# Reading a minibinder interface on a bacterial response regulatory domain

Target, a bacterial response regulatory domain-containing protein: MGQSKPIRPIAIVVEDDDIQREMLALMLEERNFDVLQCEDAETATLALKMRHPSLIITDINLVGKMDGVDLAYYAQQQSSNVRIIVISGHPLPRPLPPGAKFFTKPVYPAALLGEAAQ

Starting design, a 93-residue minibinder: NPGETPEERRRRKAKSSLKYLLQQGIYFLMDASGGEIYSREEAERLVAEAEDIDGFLKRRDVDRIIELLEGYPESRYARRYAEVIRYFYDFLQ

Modelled complex:
């Protein structure tokens, strides 16, 4: 009996700082994710519609109209199976949707990756 | 920011990136060395100090942190930290 190849999970990384976004992507790529990098929430909503990510990591402070909390609520509405991780250098300004996880910058990489792997 | 020139914005963003990279690089060194380079307590202290990035750059040996990261050439992550930390550090000098 033949085995199907595992499909690589897709992660969306939403961060307007090019360097921080790249480093998050490298971290996730080392964990076998295909990573879609987005500068803003609007681009991320398109990625959520067009792909089937298992993970979205977003900063709260983003360029554009939507912040990362808005995006977290959008992502939850798009799929019950997407893990949502929100990162900020500031305290959480308002509640996240149920099941979303919050990390304050500076983020300890092992803690972030542990959450991403579930 | 009001009254901020494009150059002032570039420097502010460079400092923000450098802070992030130093903090993450310090955590990497703690984990990769099994606490031999930085204990958890020392890593947490250095990460907290880097919140004042201007003070950190004056008081801490950033070149040494870069050198330590370069000690892990098999890690793309460590190599990239070292490259980008050096880039922004040089830019800000």
């Amino acid at each position: 009996m033949g085995q199907s190849k595992p499909i690589r999970p897709i992660a969306i990384v939403v961060e307007d700082d090019d360097i921080q976004r790249e480093m998050l992507a490298l971290m996730l790529e080392e964990r076998n994710f295909d990573v879609l990098q987005c500068e803003d929430a609007e681009t991320a909503t398109l990625a959520l519609k067009m792909r089937h990510p298992s993970l979205i990591i977003t900063d709260i402070n983003l360029v554009g109209k939507m912040d990362g909390v808005d995006l977290a609520y959008y992502a939850q509405q798009q799929s019950s199976n997407v893990r949502i991780i929100v990162i900020s250098g500031h305290p959480l300004p308002r509640p996240l949707p149920p099941g979303a996880k919050f990390f304050t910058k500076p983020v300890y990489p092992a803690a972030l990756l542990g959450e991403a792997a579930q | 920011n009001p009254g901020e020139t494009p150059e002032e914005r570039r420097r502010r963003k460079a400092k923000s990136s450098l802070k992030y990279l130093l903090q993450q690089g310090i955590y990497f060194l703690m984990d990769a060395s099994g606490g031999e380079i930085y204990s958890r307590e020392e890593a947490e202290r250095l990460v907290a100090e880097a919140e004042d990035i201007d003070g950190f750059l004056k008081r801490r040996d950033v070149d040494r942190i870069i050198e330590l990261l370069e000690g892990y050439p098999e890690s793309r992550y460590a190599r990239r930290y070292a490259e980008v930390i050096r880039y922004f550090y040089d830019f800000l000098q």

The target site has two parts. A helical face presents nonpolar Ile19, Met23, Leu26 and Met27 alongside acidic Glu22, Glu29 and Glu30. Nearby, a loop carrying Pro106, Val107 and Tyr108 leads into a helix at Pro109. The binder's helix 5 lies against the helical face, helix 2 reaches the loop, and helix 1 spans both.

All structures and binding effects here are computed, so treat them as plausible estimates rather than measurements. Each variant is made from, and compared with, the best design so far, called the reference.

## 1. Val47→Phe

Val47, in binder helix 2, rests against target Pro106. How does Val47→Phe alter the way the binder recognises the target?

Prediction: Recognition worsens greatly, and the starting design remains the reference.

Phe47 still meets Pro106, and binder Ser75 gains a hydrogen bond to target Glu30. However, binder Asp31 loses its hydrogen bond and packing with target Tyr108, and binder Tyr20 leaves target Met23. The bulky ring may shift how the binder sits.

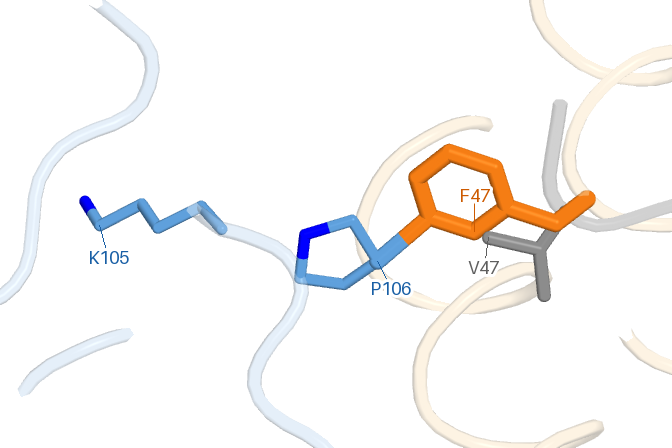
Val47→Phe, with the old side chain in gray, the new one in orange, and target Lys105 and Pro106 in blue. Here and below, any dashes link polar atoms that lie close in one sampled model; some don't hold up in repeat predictions, and the text doesn't count them.

## 2. Glu51→Asp

Glu51, in binder helix 2, only grazes target Pro106. Is Glu51→Asp affinity-enhancing, affinity-reducing or affinity-neutral?

Prediction: Roughly affinity-neutral, so Glu51 stays.

The shorter aspartate has no stable target contact, while binder Ser75 gains a hydrogen bond to target Glu30. The glutamate's glancing contact probably contributes little.

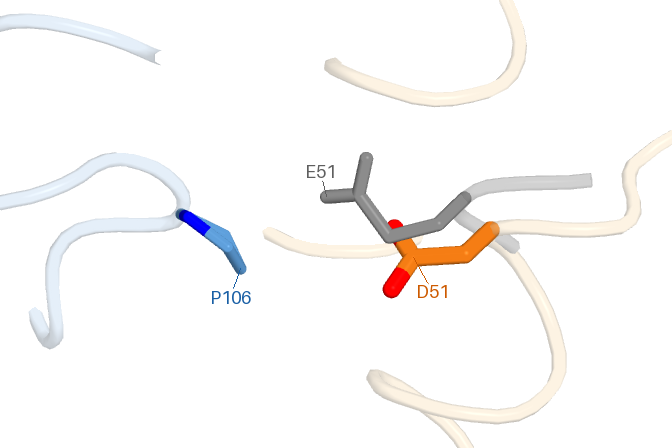
Glu51→Asp, shown with target Pro106.

## 3. Val47→Trp

Tryptophan replaces the helix 2 valine that touches target Pro106. Is the Val47→Trp variant better, worse or the same as the reference for binding?

Prediction: Far worse, and Val47 is retained.

Trp47 keeps the Pro106 contact, and binder Ser75, Arg76 and Tyr77 gain hydrogen bonds to target Glu30. These contacts do not explain the drop. As with phenylalanine, a large aromatic side chain may fit poorly beside the rigid proline.

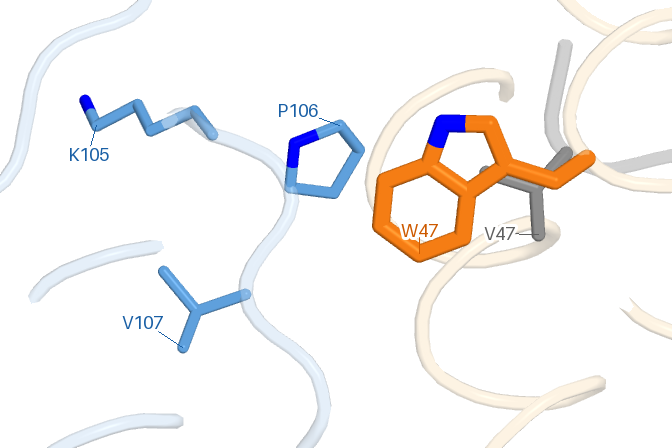
Val47→Trp, shown with target Lys105, Pro106 and Val107.

## 4. Leu21→Arg

Leu21, in binder helix 1, lies against target Ile19. With Leu21→Arg, is binding tightened or loosened?

Prediction: Greatly loosened, by the look of it. Leu21 stays.

The variant cannot be placed reliably on the target, so its contacts are unknown. One plausible reason for the loss is the cost of burying a long, charged side chain against a nonpolar surface.

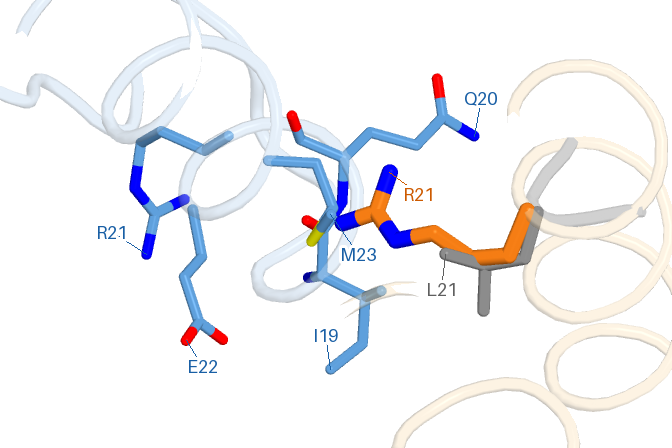
Leu21→Arg, overlaid on the reference's pose, with target Ile19, Gln20, Arg21, Glu22 and Met23.

## 5. Val84→Leu

Val84, in binder helix 5, also touches target Ile19. How does Val84→Leu alter recognition of the target?

Prediction: Recognition improves, and this variant becomes the reference.

Leu84 has the same partner, Ile19, so no new contact accounts for the gain. Leucine reaches one carbon further and may fill the space more snugly. It also generally suits a helix better than valine does.

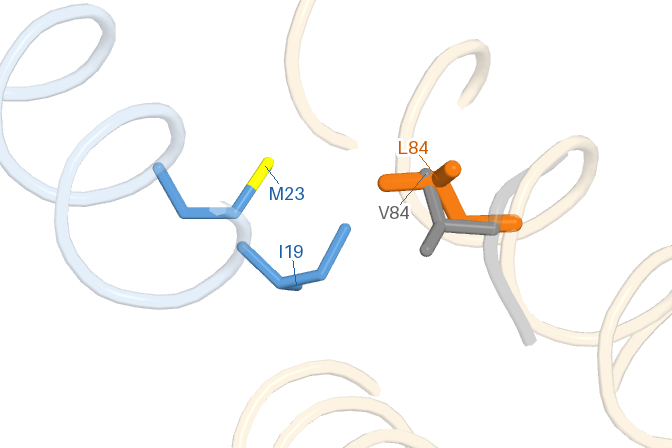
Val84→Leu, shown with target Ile19 and Met23.

## 6. Val47→Phe alongside Leu84

With Leu84 in place, binder Val47 still rests on target Pro106. In this setting, is Val47→Phe affinity-enhancing, affinity-reducing or affinity-neutral?

Prediction: Affinity-reducing, so the reference keeps Val47.

Phe47 contacts Pro106 and nothing changes elsewhere, leaving the loss unexplained by contacts. Taken with the earlier aromatic variants, it suggests that room is limited here.

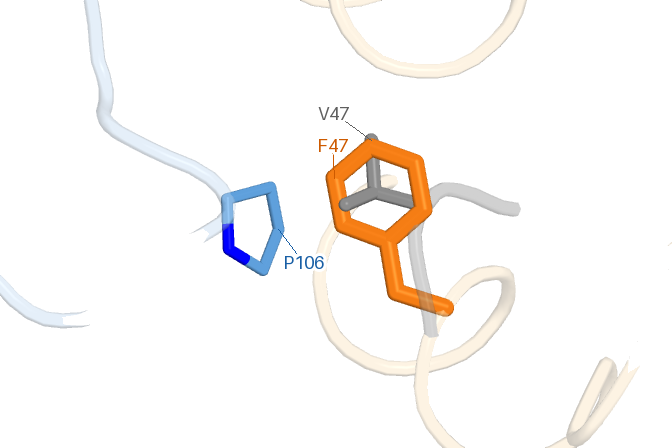
Val47→Phe, shown with target Pro106.

## 7. Tyr27→Val

Tyr27, in binder helix 1, lies across target Val107, Tyr108 and Pro109. Does the Tyr27→Val variant bind better than, worse than or the same as the reference?

Prediction: About the same, and Tyr27 is kept.

Val27 touches target Pro106 and Tyr108, and binder Gln24 also reaches Pro106. Binder Asp31 leaves Tyr108 and hydrogen-bonds to the backbone of target Ala110, while binder Leu84 loses target Ile19. These gains and losses may cancel.

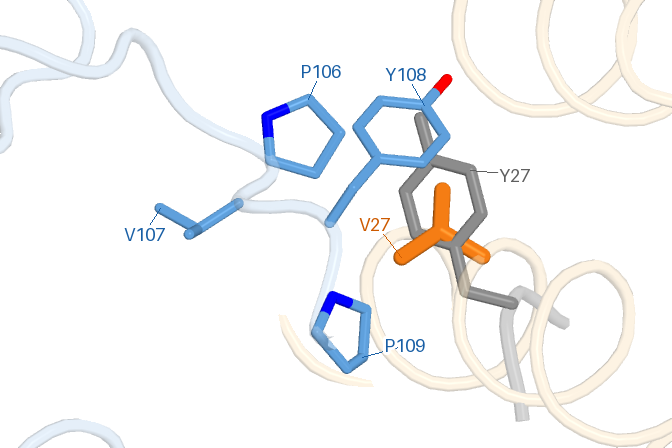
Tyr27→Val, shown with target Pro106, Val107, Tyr108 and Pro109.

## 8. Tyr81→Leu

Tyr81, in binder helix 5, presses against target Met23. With Tyr81→Leu, is binding tightened or loosened?

Prediction: Tightened, by the look of it. The new reference carries both Leu81 and Leu84.

Leu81 stays on Met23, which binder Leu21 now reaches too, while binder Tyr77 stops packing against target Glu30. A smaller, wholly nonpolar side chain may let the binder's helices close around the flexible methionine.

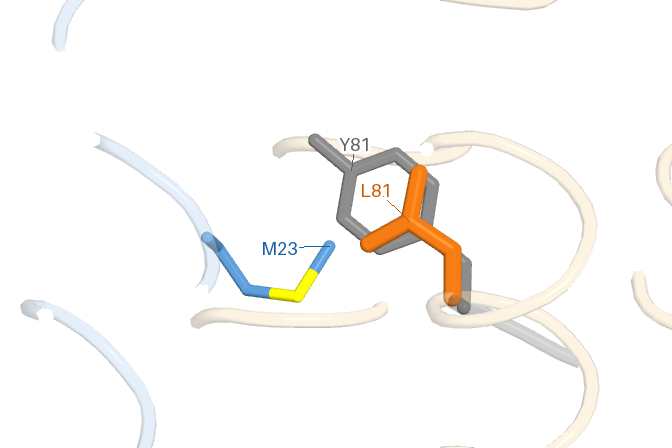
Tyr81→Leu, shown with target Met23.

## 9. Tyr77→Phe

Tyr77, in binder helix 5, covers target Met23, Leu26 and Met27 and has a backbone hydrogen bond with Glu30. How does Tyr77→Phe alter recognition?

Prediction: Recognition is essentially unchanged, and Tyr77 stays.

Phe77 keeps Met23, Met27 and the backbone bond but loses Leu26, and binder Leu21 slips off Met23. The tyrosine hydroxyl appears dispensable.

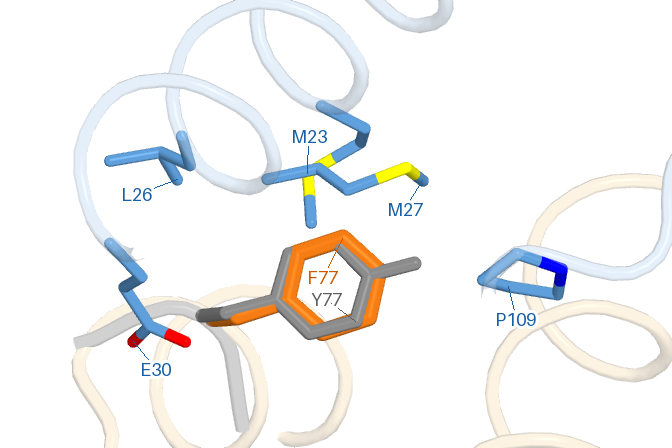
Tyr77→Phe, shown with target Met23, Leu26, Met27, Glu30 and Pro109.

## 10. Leu84→Arg

Leu84, in binder helix 5, contacts target Ile19. Would you categorise Leu84→Arg as affinity-enhancing, affinity-reducing or affinity-neutral?

Prediction: Close to affinity-neutral, so Leu84 remains.

Arg84 still meets Ile19 and adds a salt bridge to target Glu22. Its hydrocarbon stem can probably stand in for leucine while its charged tip finds the acid. Both residues extend further than valine, which suggests that reach matters here.

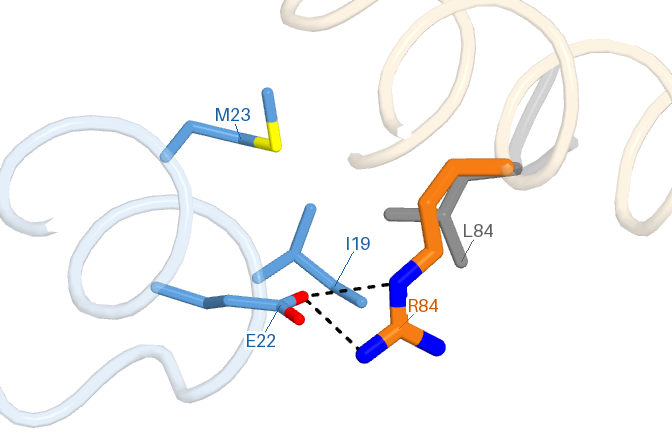
Leu84→Arg, shown with target Ile19, Glu22 and Met23.

## 11. Arg60→Tyr

Arg60 sits in a binder loop with no lasting target contact. Is the Arg60→Tyr variant better, worse or the same for binding?

Prediction: Much the same, and the reference stands.

Tyr60 does not engage the target either. The position is probably too remote for its chemistry to matter.

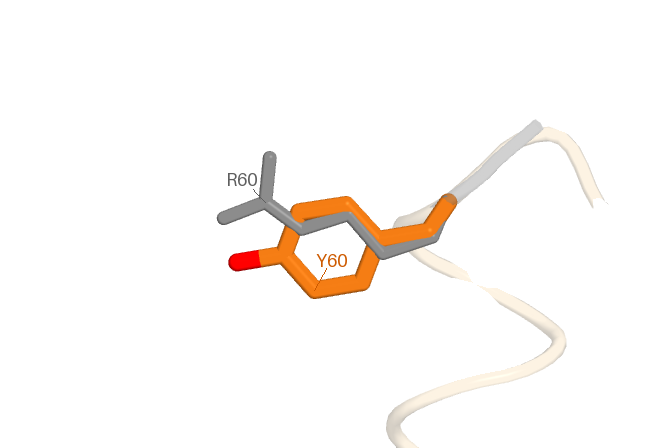
Arg60→Tyr, with no target residue near enough to be drawn.

## 12. Leu81→Ile

Leu81, in binder helix 5, sits against target Met23. Does Leu81→Ile tighten or loosen binding?

Prediction: Seemingly neither, and Leu81 is retained.

Ile81 preserves the Met23 contact. The two side chains are isomers, so moderate size and nonpolar character appear to count for more than where the chain branches.

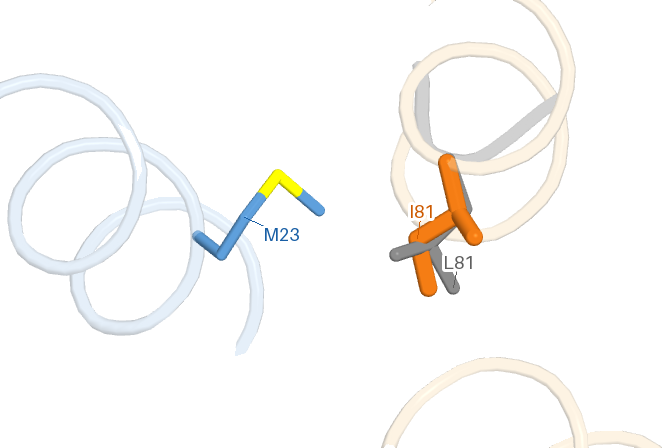
Leu81→Ile, shown with target Met23.

## 13. Ser17→Arg

Ser17, in binder helix 1, just brushes target Ile19. How does Ser17→Arg alter recognition?

Prediction: Recognition is about the same, so Ser17 stays.

Arg17 lies against target Asp17 and Ile19 and forms salt bridges with target Asp17 and Asp18. Meanwhile, binder Tyr20 loses Ile19 and binder Leu21 loses target Met23. The lost packing may offset the new charge pairs, which often add little when exposed to water.

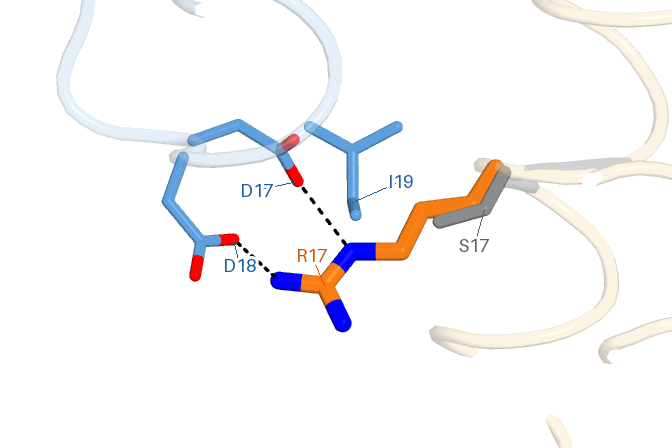
Binder Ser17→Arg, shown with target Asp17, Asp18 and Ile19.

## 14. Phe88→Tyr

Phe88, in binder helix 5, leans on target Ile19. Is Phe88→Tyr affinity-enhancing, affinity-reducing or affinity-neutral?

Prediction: Effectively affinity-neutral, and Phe88 is kept.

Tyr88 also contacts Ile19. The shared ring presumably provides the packing, while the added hydroxyl finds no hydrogen-bond partner on the target.

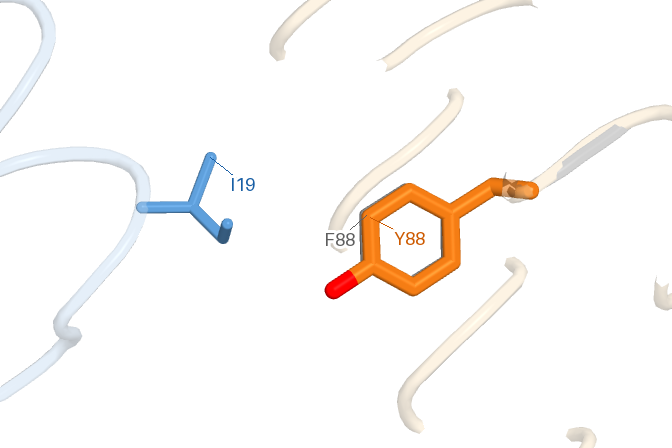
Phe88→Tyr, shown with target Ile19.

## 15. Arg76→Glu

Arg76, in binder helix 5, has a salt bridge with target Glu29 and a backbone hydrogen bond with Glu30. Is the Arg76→Glu variant better, worse or the same for binding?

Prediction: About the same, so Arg76 remains.

Glu76 gives up the salt bridge, keeps the backbone bond and touches target Leu26. Tolerance of a charge reversal suggests that the bridge is worth little, or that the new packing compensates.

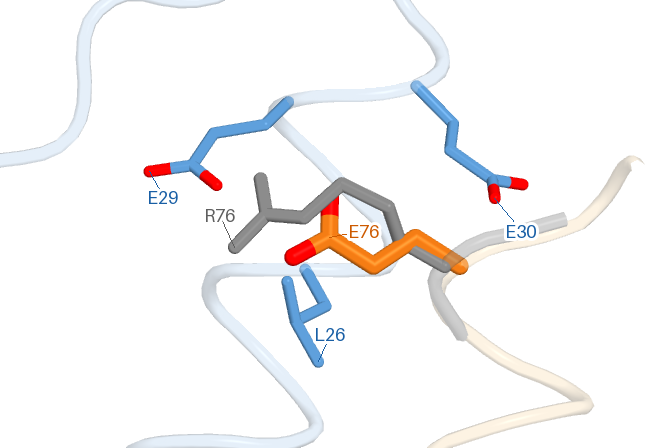
Arg76→Glu, shown with target Leu26, Glu29 and Glu30.

## 16. Gln23→Ile

Gln23, in binder helix 1, meets target Pro106. With Gln23→Ile, is binding tightened or loosened?

Prediction: Seemingly neither, and Gln23 stays.

Ile23 keeps that contact, but binder Val47 loses Pro106 and binder Tyr27 loses target Val107. A nonpolar side chain should suit proline, though any benefit may be cancelled by these losses.

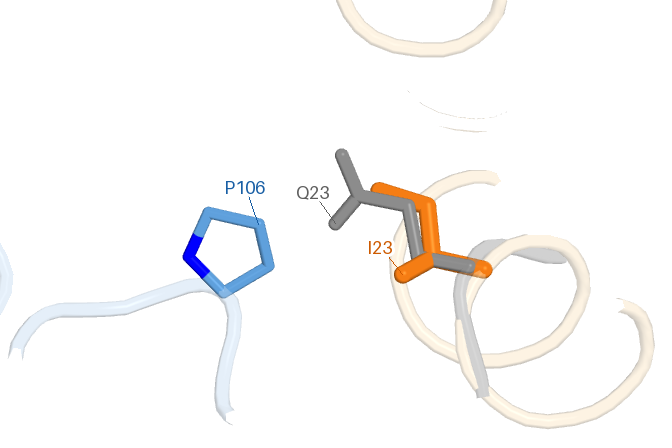
Binder Gln23→Ile, shown with target Pro106.

## 17. Arg40→Pro

Arg40, in binder helix 2, lies against target Tyr108. How does Arg40→Pro alter recognition?

Prediction: Recognition is largely unchanged, and Arg40 is retained.

Pro40 has no persistent target contact. The arginine's contribution is probably minor, since binder Tyr27, Met30 and Asp31 still engage Tyr108.

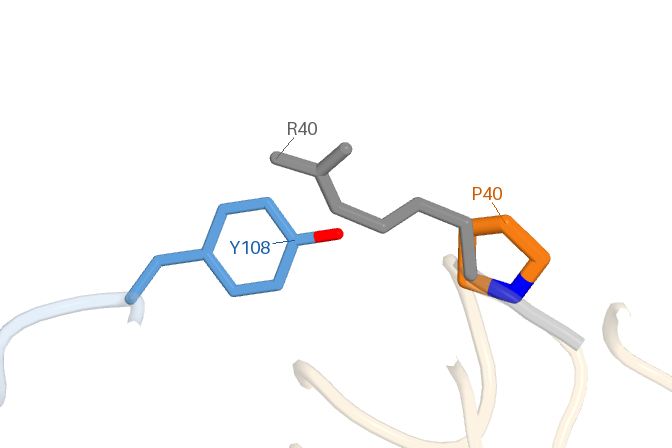
Arg40→Pro, shown with target Tyr108.

## 18. Tyr77→Arg

Binder Tyr77, in helix 5, spans target Met23, Leu26 and Met27, with a backbone hydrogen bond to Glu30. Is Tyr77→Arg affinity-enhancing, affinity-reducing or affinity-neutral?

Prediction: Approximately affinity-neutral, so Tyr77 stays.

Arg77 runs along Leu26, Met27 and Glu30, forming a salt bridge with Glu30, and binder Arg76 gains Leu26. Position 77 loses Met23 and its backbone bond, binder Ser75 loses its hydrogen bond to Glu30, and binder Leu84 leaves target Ile19. The exchange seems even, with arginine's stem replacing part of the ring's packing.

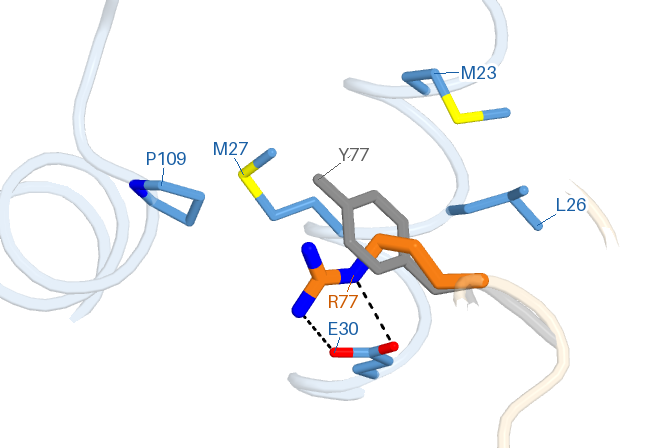
Tyr77→Arg, shown with target Met23, Leu26, Met27, Glu30 and Pro109.

## The resulting design

The best design overall carries Val84→Leu and Tyr81→Leu. It is predicted to bind far better than the starting design, and its interface is modelled with confidence.

Final sequence: NPGETPEERRRRKAKSSLKYLLQQGIYFLMDASGGEIYSREEAERLVAEAEDIDGFLKRRDVDRIIELLEGYPESRYARRLAELIRYFYDFLQ

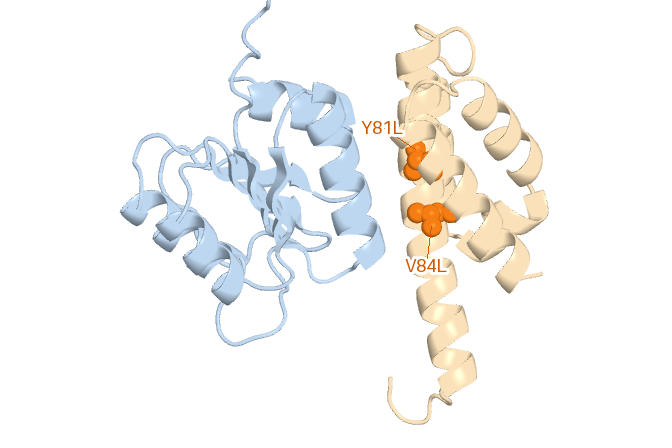
The whole final complex, with the target in pale blue, the binder in pale orange and the side chains that differ from the start as orange spheres.

## What this target wants from a binder

The predictions favor well-fitted nonpolar packing around target Ile19 and Met23. On the binder, that means leucine at 21, leucine or isoleucine at 81, and more reach than valine at 84, where leucine and arginine both serve. Phenylalanine or tyrosine suits 88, and either ring or arginine can cover target Met27 from 77. Binder Tyr20 and Arg80 also line this face, though neither is varied.

At the target loop, the predictions favor compact valine at binder position 47, while 23 accepts isoleucine and 27 accepts valine. Binder Gln24, Met30 and Asp31 supply further hydrogen bonds or packing, with their individual importance untested.

Extra salt bridges to the target's acidic residues bring no predicted net gain, and the substitutions at binder positions 40, 51, 60 and 76 make little difference. The changes to avoid, on these predictions, are a large aromatic at 47, beside target Pro106, and arginine at 21, against target Ile19.